Side-chain swaps in a nanobody against a Fictibacillus HPr domain-containing protein

The target is an HPr domain-containing protein from Fictibacillus: MKTYCFLQEKMNSRTISKLVHKANEFEECQIYFEFDNCQMNAKSMLSMSKLSGMAGLCCITAQGQDQQDALEGIREICAGKLV

The starting nanobody, numbered sequentially along its chain: DVQLVESGGGLVQPGGSLRLSCAASGFTSSNVILGWFRQAPGKEREFIGAIRVRDNKPYYAISERGRFTISRDNSKNTLYLQMNSLRPEDTAVYYCAAVPLRSFAIIILDDFNYWGQGTLVTVSS

Predicted complex (target, then binder):
Amino acid sequence: MKTYCFLQEKMNSRTISKLVHKANEFEECQIYFEFDNCQMNAKSMLSMSKLSGMAGLCCITAQGQDQQDALEGIREICAGKLV
Amino acid sequence: DVQLVESGGGLVQPGGSLRLSCAASGFTSSNVILGWFRQAPGKEREFIGAIRVRDNKPYYAISERGRFTISRDNSKNTLYLQMNSLRPEDTAVYYCAAVPLRSFAIIILDDFNYWGQGTLVTVSS
Repeated sequence: MKTYCFLQEKMNSRTISKLVHKANEFEECQIYFEFDNCQMNAKSMLSMSKLSGMAGLCCITAQGQDQQDALEGIREICAGKLV
Repeated sequence: DVQLVESGGGLVQPGGSLRLSCAASGFTSSNVILGWFRQAPGKEREFIGAIRVRDNKPYYAISERGRFTISRDNSKNTLYLQMNSLRPEDTAVYYCAAVPLRSFAIIILDDFNYWGQGTLVTVSS
């Protein structure tokens, strides 16, 4: 299950930490951020720290139990659904 | 008022090329992402790619293996999708879409705010 997002230059350690903590709530789900053909494990702070300050297209994938809830939890942290 | 109008769709043989246009108007700021989507019959809408208007830098979905090019004409506020080496599976309605950028660190792209009515591309052998 995939969704696309756009990273802005303002990606910082606070937002990354929130994403990592949220991803770790889903024990039976593999969650990855794909950026620039590199795959980051969303449950690893070290891996996800590579996104700091980056801008561009990112693909978020969730595979496993509760994959819809996992992506929805990540969307709630990402504030990009505006009218 | 924001308006997006696609054009350039039509019938093309496999291996052929088409260039789609999207006339974009009514934006008060260059702080916006313009994107291309498509929807084949009986399938979910698929993200193709987008361009950030501020710098005209294009971004492509991973599934697009270099056959499609996104560009924008600064003087005409027109977004383009150049499609090469077309295949029957590229048959779909192609949509132009827009989302204003915000101060947030991440913008989710599966819920664009503004949509065109679409242009049909048929690739028939």

All structures and binding effects described here come from computation, not from measurement.

1. Q: What comes of swapping the binder's isoleucine 33 to tyrosine and arginine 52 to glutamine? A: Predicted affinity is higher, and this candidate becomes the template for further swaps. In CDR1, Tyr33 rests against target Phe6, as isoleucine does. In CDR2, Gln52 gives up arginine's salt bridge to target Glu9 and finds no lasting partner. The binder shifts, bringing its Phe47 and Phe112 onto Phe6, while its Leu109 loses a backbone hydrogen bond to target Tyr4. Fuller enclosure of Phe6 may outweigh the losses, though neither swap can be credited alone.

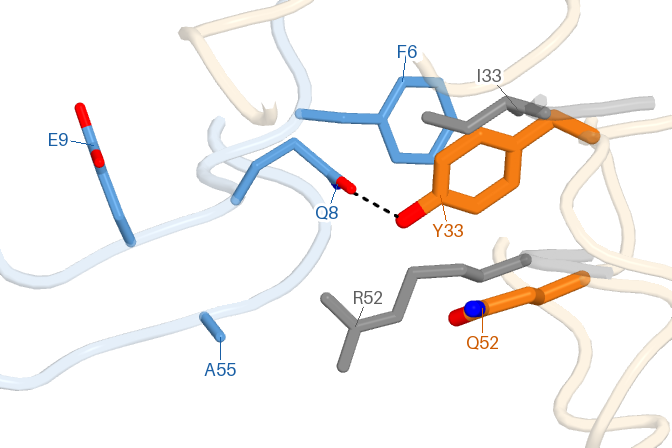
Isoleucine 33 to tyrosine and arginine 52 to glutamine, with old side chains in gray, new ones in orange and target Phe6, Gln8 and Glu9 in blue. Dashes in these pictures mark polar contacts in a single prediction; the text goes by what most predictions agree on, which may be fewer bonds.

2. Q: How does the template respond to isoleucine 107 to aspartate plus aspartate 110 to tyrosine, both in CDR3? A: The predicted loss is large. In the template, Ile107 pairs its backbone with target Phe6 and lies against Phe6 and Gln8, while binder Asp110 forms a salt bridge with target Arg75. The candidate cannot be placed reliably on the target. Adding charge at a nonpolar contact and removing a charge pair could both contribute.

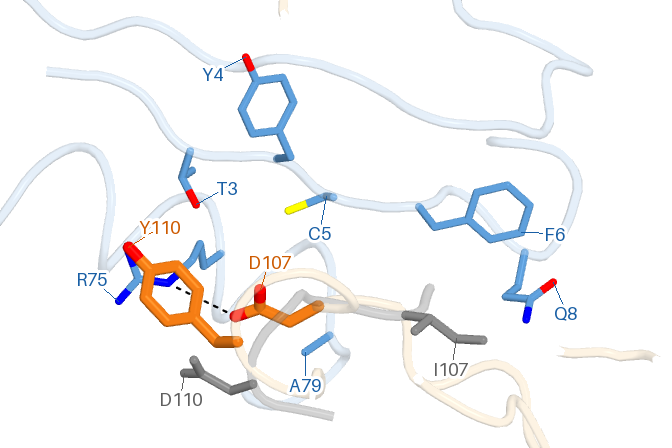
Isoleucine 107 to aspartate and aspartate 110 to tyrosine, with target Phe6, Gln8 and Arg75.

3. Q: What about phenylalanine 104 to leucine and aspartate 110 to glutamate, in the same loop? A: The pair is expected to enhance affinity greatly, and both swaps enter the template. Either side chain at 104 only grazes target Gln8, and Glu110 keeps the salt bridge to target Arg75. The longer acid may reach its partner more comfortably, but the contacts are essentially unchanged and do not explain the gain.

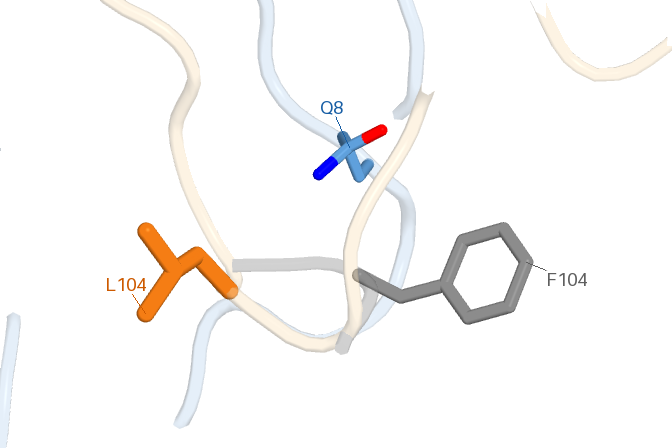
Phenylalanine 104 to leucine beside target Gln8, with the old binder laid onto the new pose.

4. Q: What follows from changing the binder's tyrosine 33 to leucine and alanine 105 to proline? A: Predicted affinity is much lower. Pro105 keeps the backbone hydrogen bond with target Gln8 but leans on target Thr15 instead of Lys10. Leu33 still meets target Phe6, yet binder Phe47 and Phe112 leave that ring as Leu101 arrives. Rearrangement at either site could be responsible.

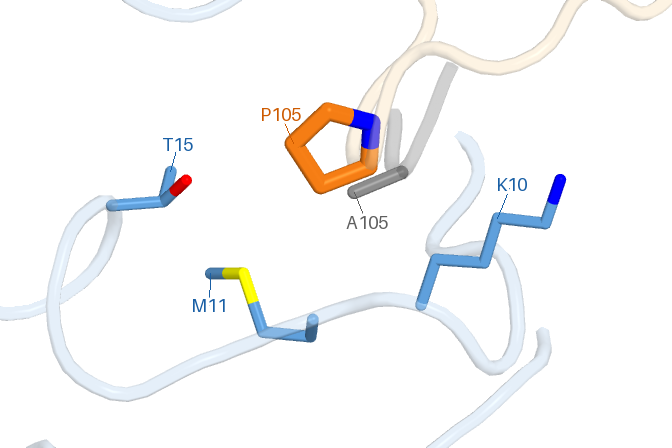
Alanine 105 to proline, with target Lys10, Met11 and Thr15.

5. Q: How does CDR3 fare with alanine 105 to valine and leucine 109 to aspartate? A: These swaps are expected to reduce affinity sharply. The template's Ala105 bonds to the backbone of target Gln8 and touches Lys10, and its Leu109 lies against target Tyr4. No dependable bound structure emerges for the candidate. Aspartate is plausibly a poor partner for the face of an aromatic ring, but valine may share the blame.

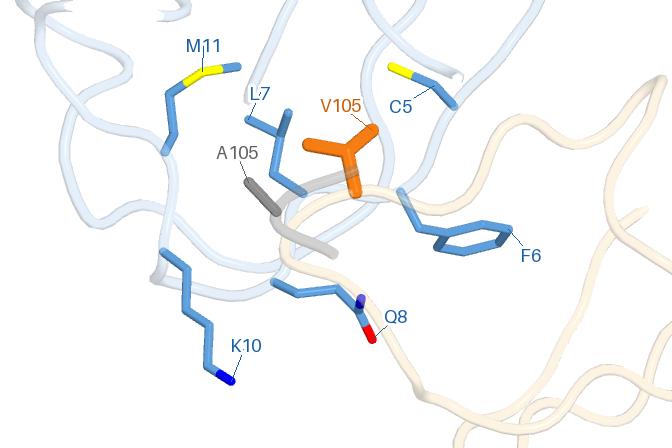
Alanine 105 to valine near target Gln8, Lys10 and Met11, with the candidate laid onto the template's pose.

6. Q: What does the binder's tyrosine 33 to leucine do by itself? A: It brings a large predicted loss. Leu33 remains on target Phe6, but binder Phe47 and Phe112 again lose touch with it. New contacts from binder Leu101 to target Phe6 and Gln8, and from binder Ile106 to target Leu7, do not compensate. A longer side chain with a flat face may support the cluster around Phe6 better.

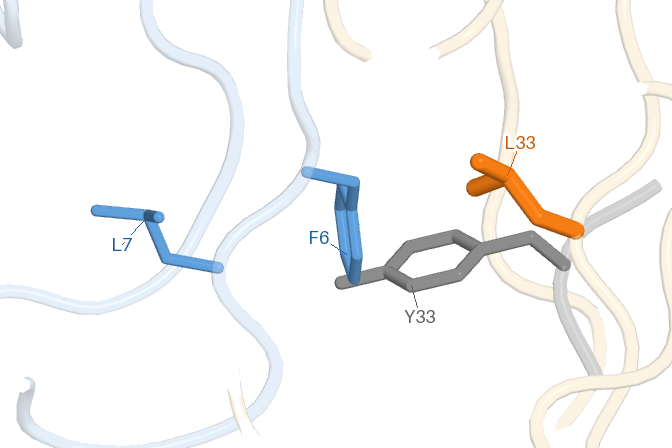
Tyrosine 33 to leucine, with target Phe6 and Leu7.

7. Q: Where do leucine 101 to asparagine and isoleucine 107 to valine leave the binder? A: Its predicted affinity is lower than the template's. Leu101 only brushes target Gln8, and Asn101 has no consistent contact. Val107 preserves the backbone bond with target Phe6 and touches both Phe6 and Gln8. Both swaps remove nonpolar surface, which may matter, but the contacts offer no clear cause.

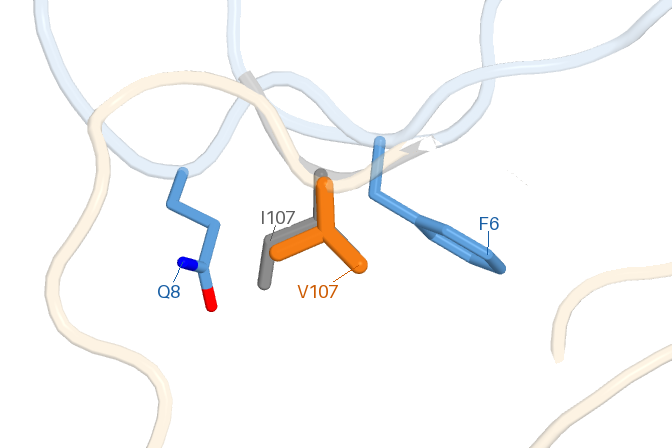
Isoleucine 107 to valine, with target Phe6 and Gln8.

8. Q: What is the effect of the binder's isoleucine 107 to tryptophan? A: Predicted affinity falls steeply. Isoleucine pairs with the backbone of target Phe6 and rests on Gln8, whereas the tryptophan candidate has no trustworthy binding arrangement. Backbone pairing holds the chains close together, so there may be too little room for the bulky indole.

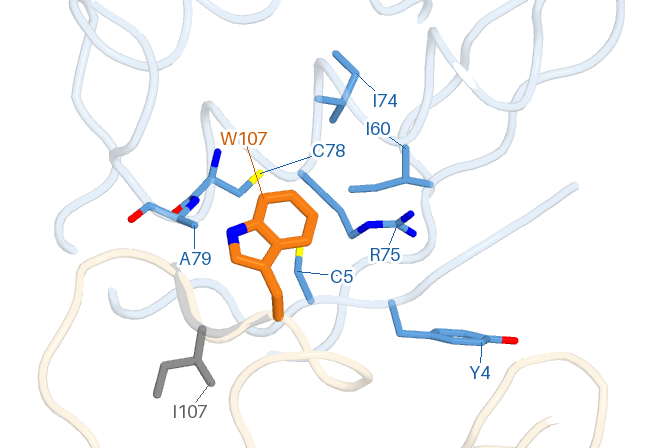
Isoleucine 107 to tryptophan, laid onto the template's pose, with target Tyr4, Cys5, Arg75 and Cys78.

9. Q: How does leucine 109 to phenylalanine in CDR3 compare with the template? A: It is expected to reduce affinity greatly. Leu109 sits against target Tyr4, but with phenylalanine the binder's position is uncertain. Both residues are hydrophobic, which suggests that this site also selects for size and shape.

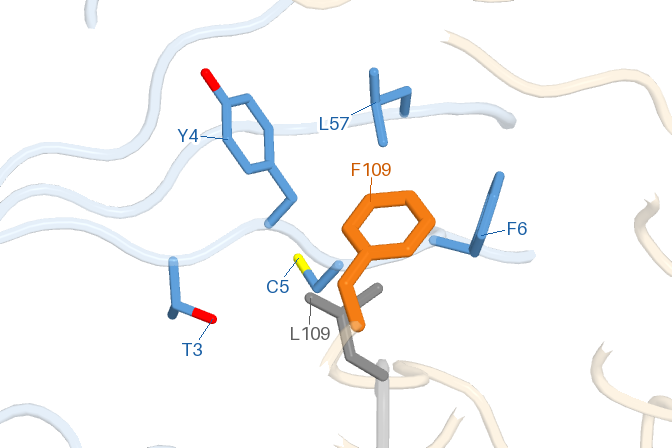
Leucine 109 to phenylalanine, with target Tyr4, Phe6 and Leu57.

10. Q: What comes of the binder's alanine 105 to glutamine? A: The predicted gain is large, and this candidate becomes the template. Gln105 retains alanine's backbone bond with target Gln8 and its contact with Lys10. It adds backbone pairing with target Lys81, hydrogen bonds to Thr15 and the backbones of Asn12 and Leu82, and packing against Met11, Lys81 and Val83. Binder Leu104 also reaches target Leu82. Glutamine's length and its amide, which both donates and accepts hydrogen bonds, appear to tie the target's loop around Met11 to its C-terminal tail.

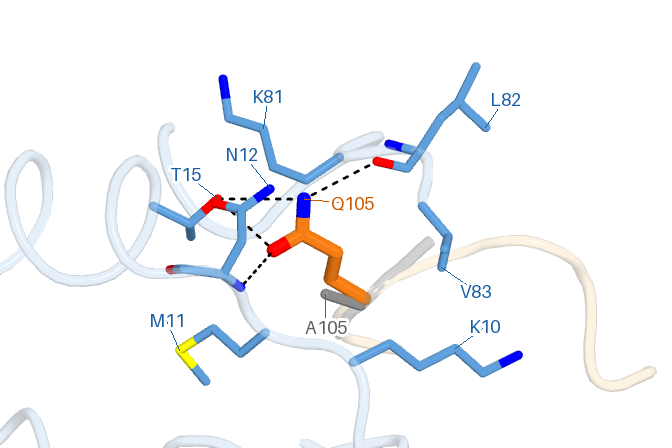
Alanine 105 to glutamine, with target Met11, Asn12, Thr15, Lys81, Leu82 and Val83.

11. Q: And isoleucine 107 to glutamine, further along the binder's loop? A: Predicted affinity is far lower. The template's Ile107 covers target Phe6 and Gln8 while bonding to the Phe6 backbone, and the candidate yields no reliable complex. Glutamine could in principle make the same backbone bond, so the loss probably reflects the missing branched, nonpolar side chain.

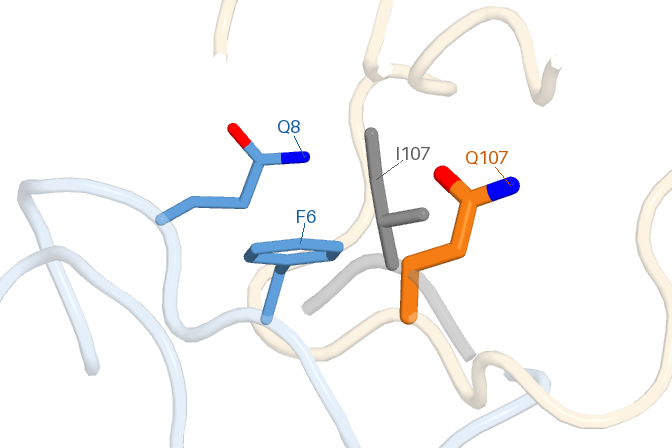
Isoleucine 107 to glutamine, with target Phe6 and Gln8.

12. Q: What happens in CDR3 with leucine 104 to glutamate and isoleucine 108 to threonine? A: A large predicted loss follows. In the template, Leu104 lies on target Gly80 and Leu82, and Ile108 on target Arg75, Cys78 and Ala79. Their polar replacements make only glancing contacts, and binder Ser103 and Gln105 lose their backbone bonds to target Val83 and Lys81, respectively. The hold on the target's tail seems to loosen, through either swap or both.

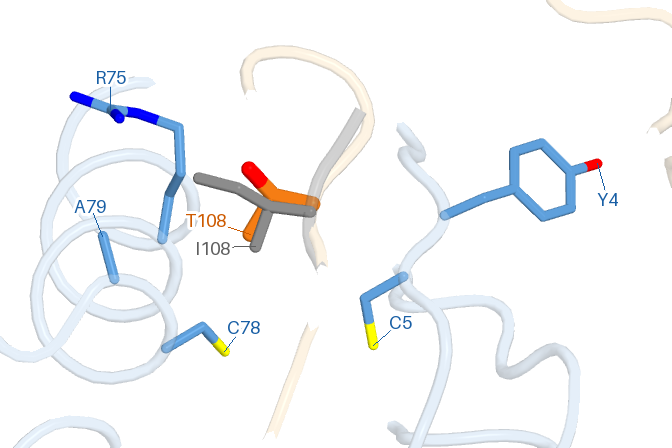
Isoleucine 108 to threonine, with target Arg75, Cys78 and Ala79.

13. Q: How does the binder take tyrosine 33 to arginine? A: Predicted affinity is about the same, and the template keeps tyrosine. Arg33 maintains contact with target Phe6 and adds a hydrogen bond to target Gln8, while binder Leu104 loses its own bond to that residue. Arginine's long chain and flat guanidinium group may stand in for the aromatic ring.

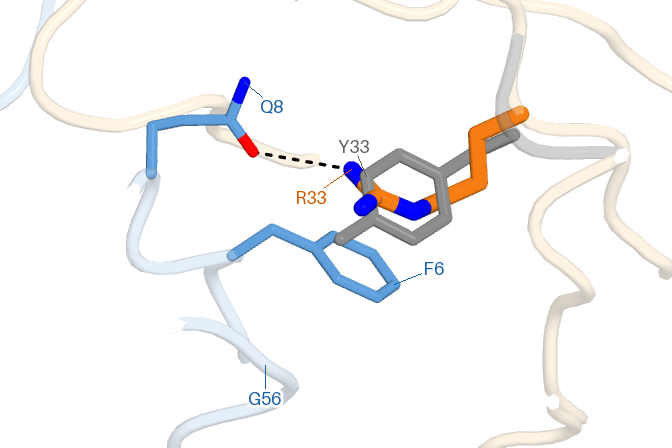
Tyrosine 33 to arginine, with target Phe6, Gln8 and Gly56.

14. Q: What does leucine 109 to glycine do to the binder? A: It is expected to reduce affinity severely. Glycine has no side chain to replace leucine against target Tyr4, and the candidate's placement cannot be trusted. Lost packing and a more flexible CDR3 backbone are both plausible causes.

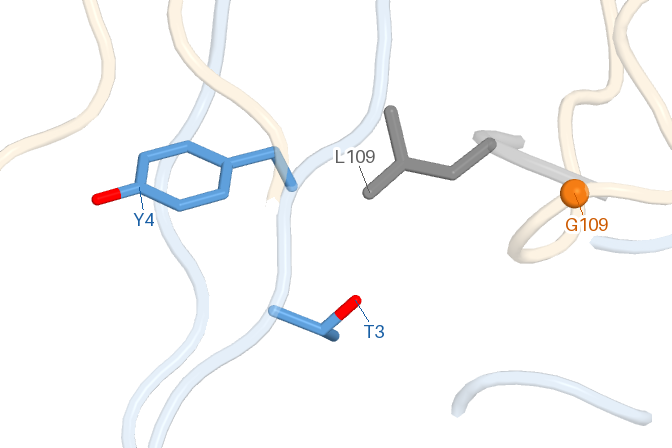
Leucine 109 to glycine near target Thr3 and Tyr4, with the candidate laid onto the template's pose.

15. Q: What about the binder's serine 103 to alanine together with glutamine 105 to valine? A: Predicted affinity drops a long way. Backbone pairing survives, from Ala103 to target Val83 and from Val105 to target Gln8 and Lys81. Valine, however, lacks glutamine's hydrogen bonds to target Asn12, Thr15 and Leu82, and no longer touches Lys10 or Met11. The missing amide is the likelier cause, although the swaps are not tested separately.

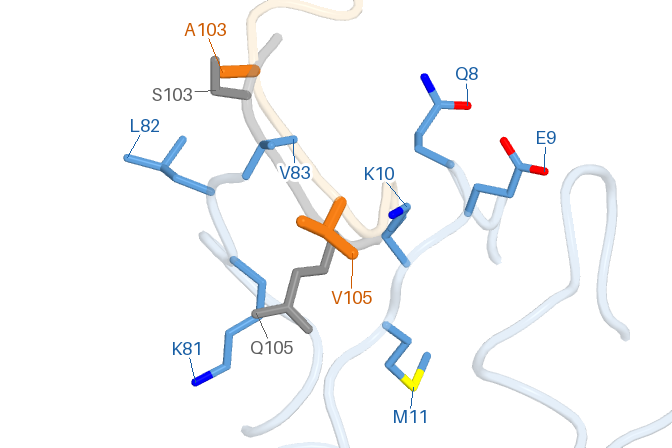
Glutamine 105 to valine and serine 103 to alanine, with target Gln8, Met11, Lys81 and Val83.

16. Q: How do isoleucine 106 to leucine and isoleucine 107 to valine play out in CDR3? A: The result is a predicted loss. Leu106 meets the same target residues as isoleucine: Cys5, Met11 and Cys78. Val107 keeps its backbone bond but no longer packs against target Phe6 and Gln8, and binder Gln105 loses its backbone pairing with Gln8. As in candidate 7, valine may be too short, though both times it comes with another swap.

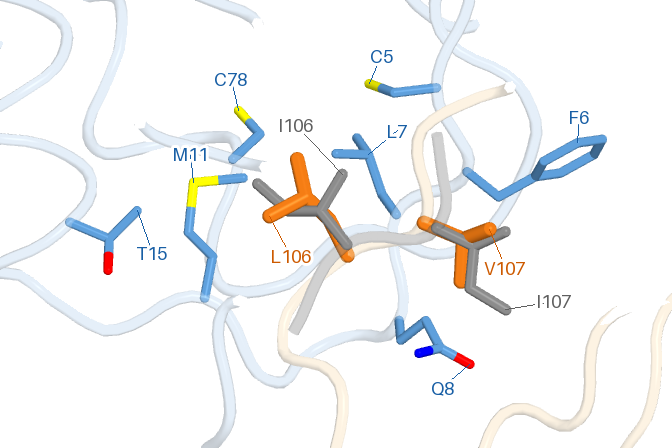
Isoleucine 106 to leucine and isoleucine 107 to valine, with target Cys5, Phe6, Gln8, Met11 and Cys78.

17. Q: What does tyrosine 33 to leucine do now that the template carries Gln105? A: Predicted affinity is again much lower. Leu33 touches target Phe6, but binder Phe47 comes away from it. Binder Ser103 and Leu104 also lose contact with target Val83 and Gly80, respectively, although binder Leu109 gains a backbone bond to target Tyr4. The pattern suggests that position 33 influences how the whole binder sits.

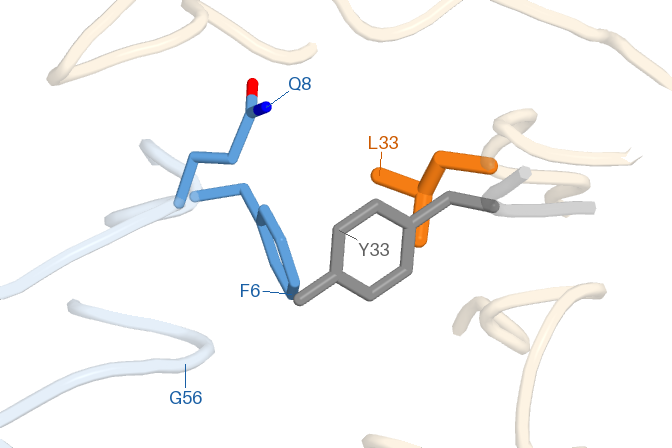
Tyrosine 33 to leucine, with target Phe6, Gln8 and Gly56.

18. Q: What results from alanine 50 to leucine in CDR2 with leucine 109 to isoleucine in CDR3? A: Together they give a large predicted loss. Leu50 presses on target Phe6, which alanine hardly reaches, and Ile109 stays on target Tyr4 and adds a backbone bond. Meanwhile binder Phe47 leaves Phe6, and binder Ser103 and Leu104 let go of target Val83 and Gly80. Crowding at 50 or altered branching at 109 may tilt the binder away from the tail.

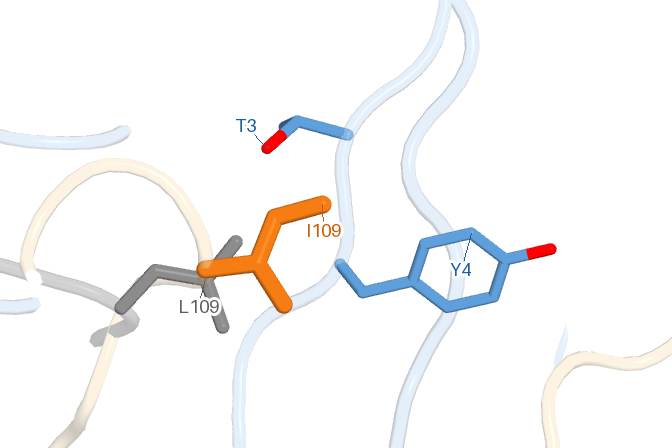
Leucine 109 to isoleucine, with target Thr3 and Tyr4.

The best design overall is candidate 10, with far higher predicted affinity than the start. It carries isoleucine 33 to tyrosine, arginine 52 to glutamine, phenylalanine 104 to leucine, alanine 105 to glutamine and aspartate 110 to glutamate, and its interface is modelled with confidence.

Its sequence: DVQLVESGGGLVQPGGSLRLSCAASGFTSSNVYLGWFRQAPGKEREFIGAIQVRDNKPYYAISERGRFTISRDNSKNTLYLQMNSLRPEDTAVYYCAAVPLRSLQIIILEDFNYWGQGTLVTVSS

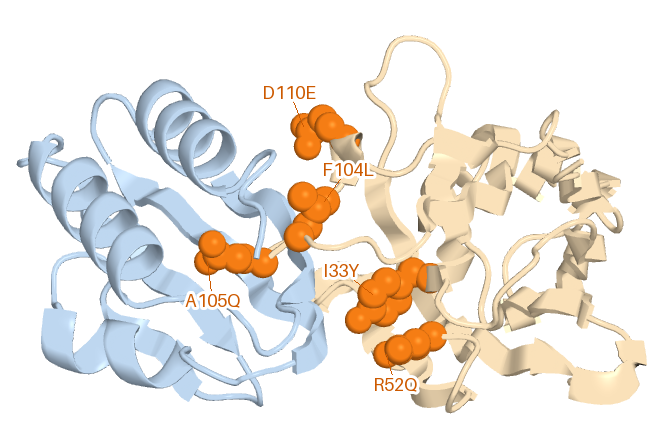
The whole final complex, with the target in pale blue, the binder in pale orange and side chains that differ from the start as orange spheres.

Against this target, the predictions favor a CDR3 whose backbone pairs with target Phe6, Gln8, Lys81 and Val83. Binder position 105 is best served by glutamine, which reaches hydrogen-bond partners in and around the target's loop and tail. Its favored neighbors are aliphatic: Leu104 on the tail, Ile106 against target Cys5, Met11 and Cys78, Ile107 over target Phe6 and Gln8, Ile108 by target Arg75 and Cys78, and Leu109 on target Tyr4. An acidic residue at binder position 110 suits the nearby target Arg75.

The predictions also favor surrounding target Phe6 with binder Tyr33, Phe47, Tyr59 and Phe112, with arginine a comparable choice at 33. They argue against leucine at 33, polar or oversized residues at 107, and glycine or phenylalanine at 109. On the less direct evidence of paired swaps, they also disfavor valine or proline at 105, polar residues at 104 and 108, and extra bulk at 50.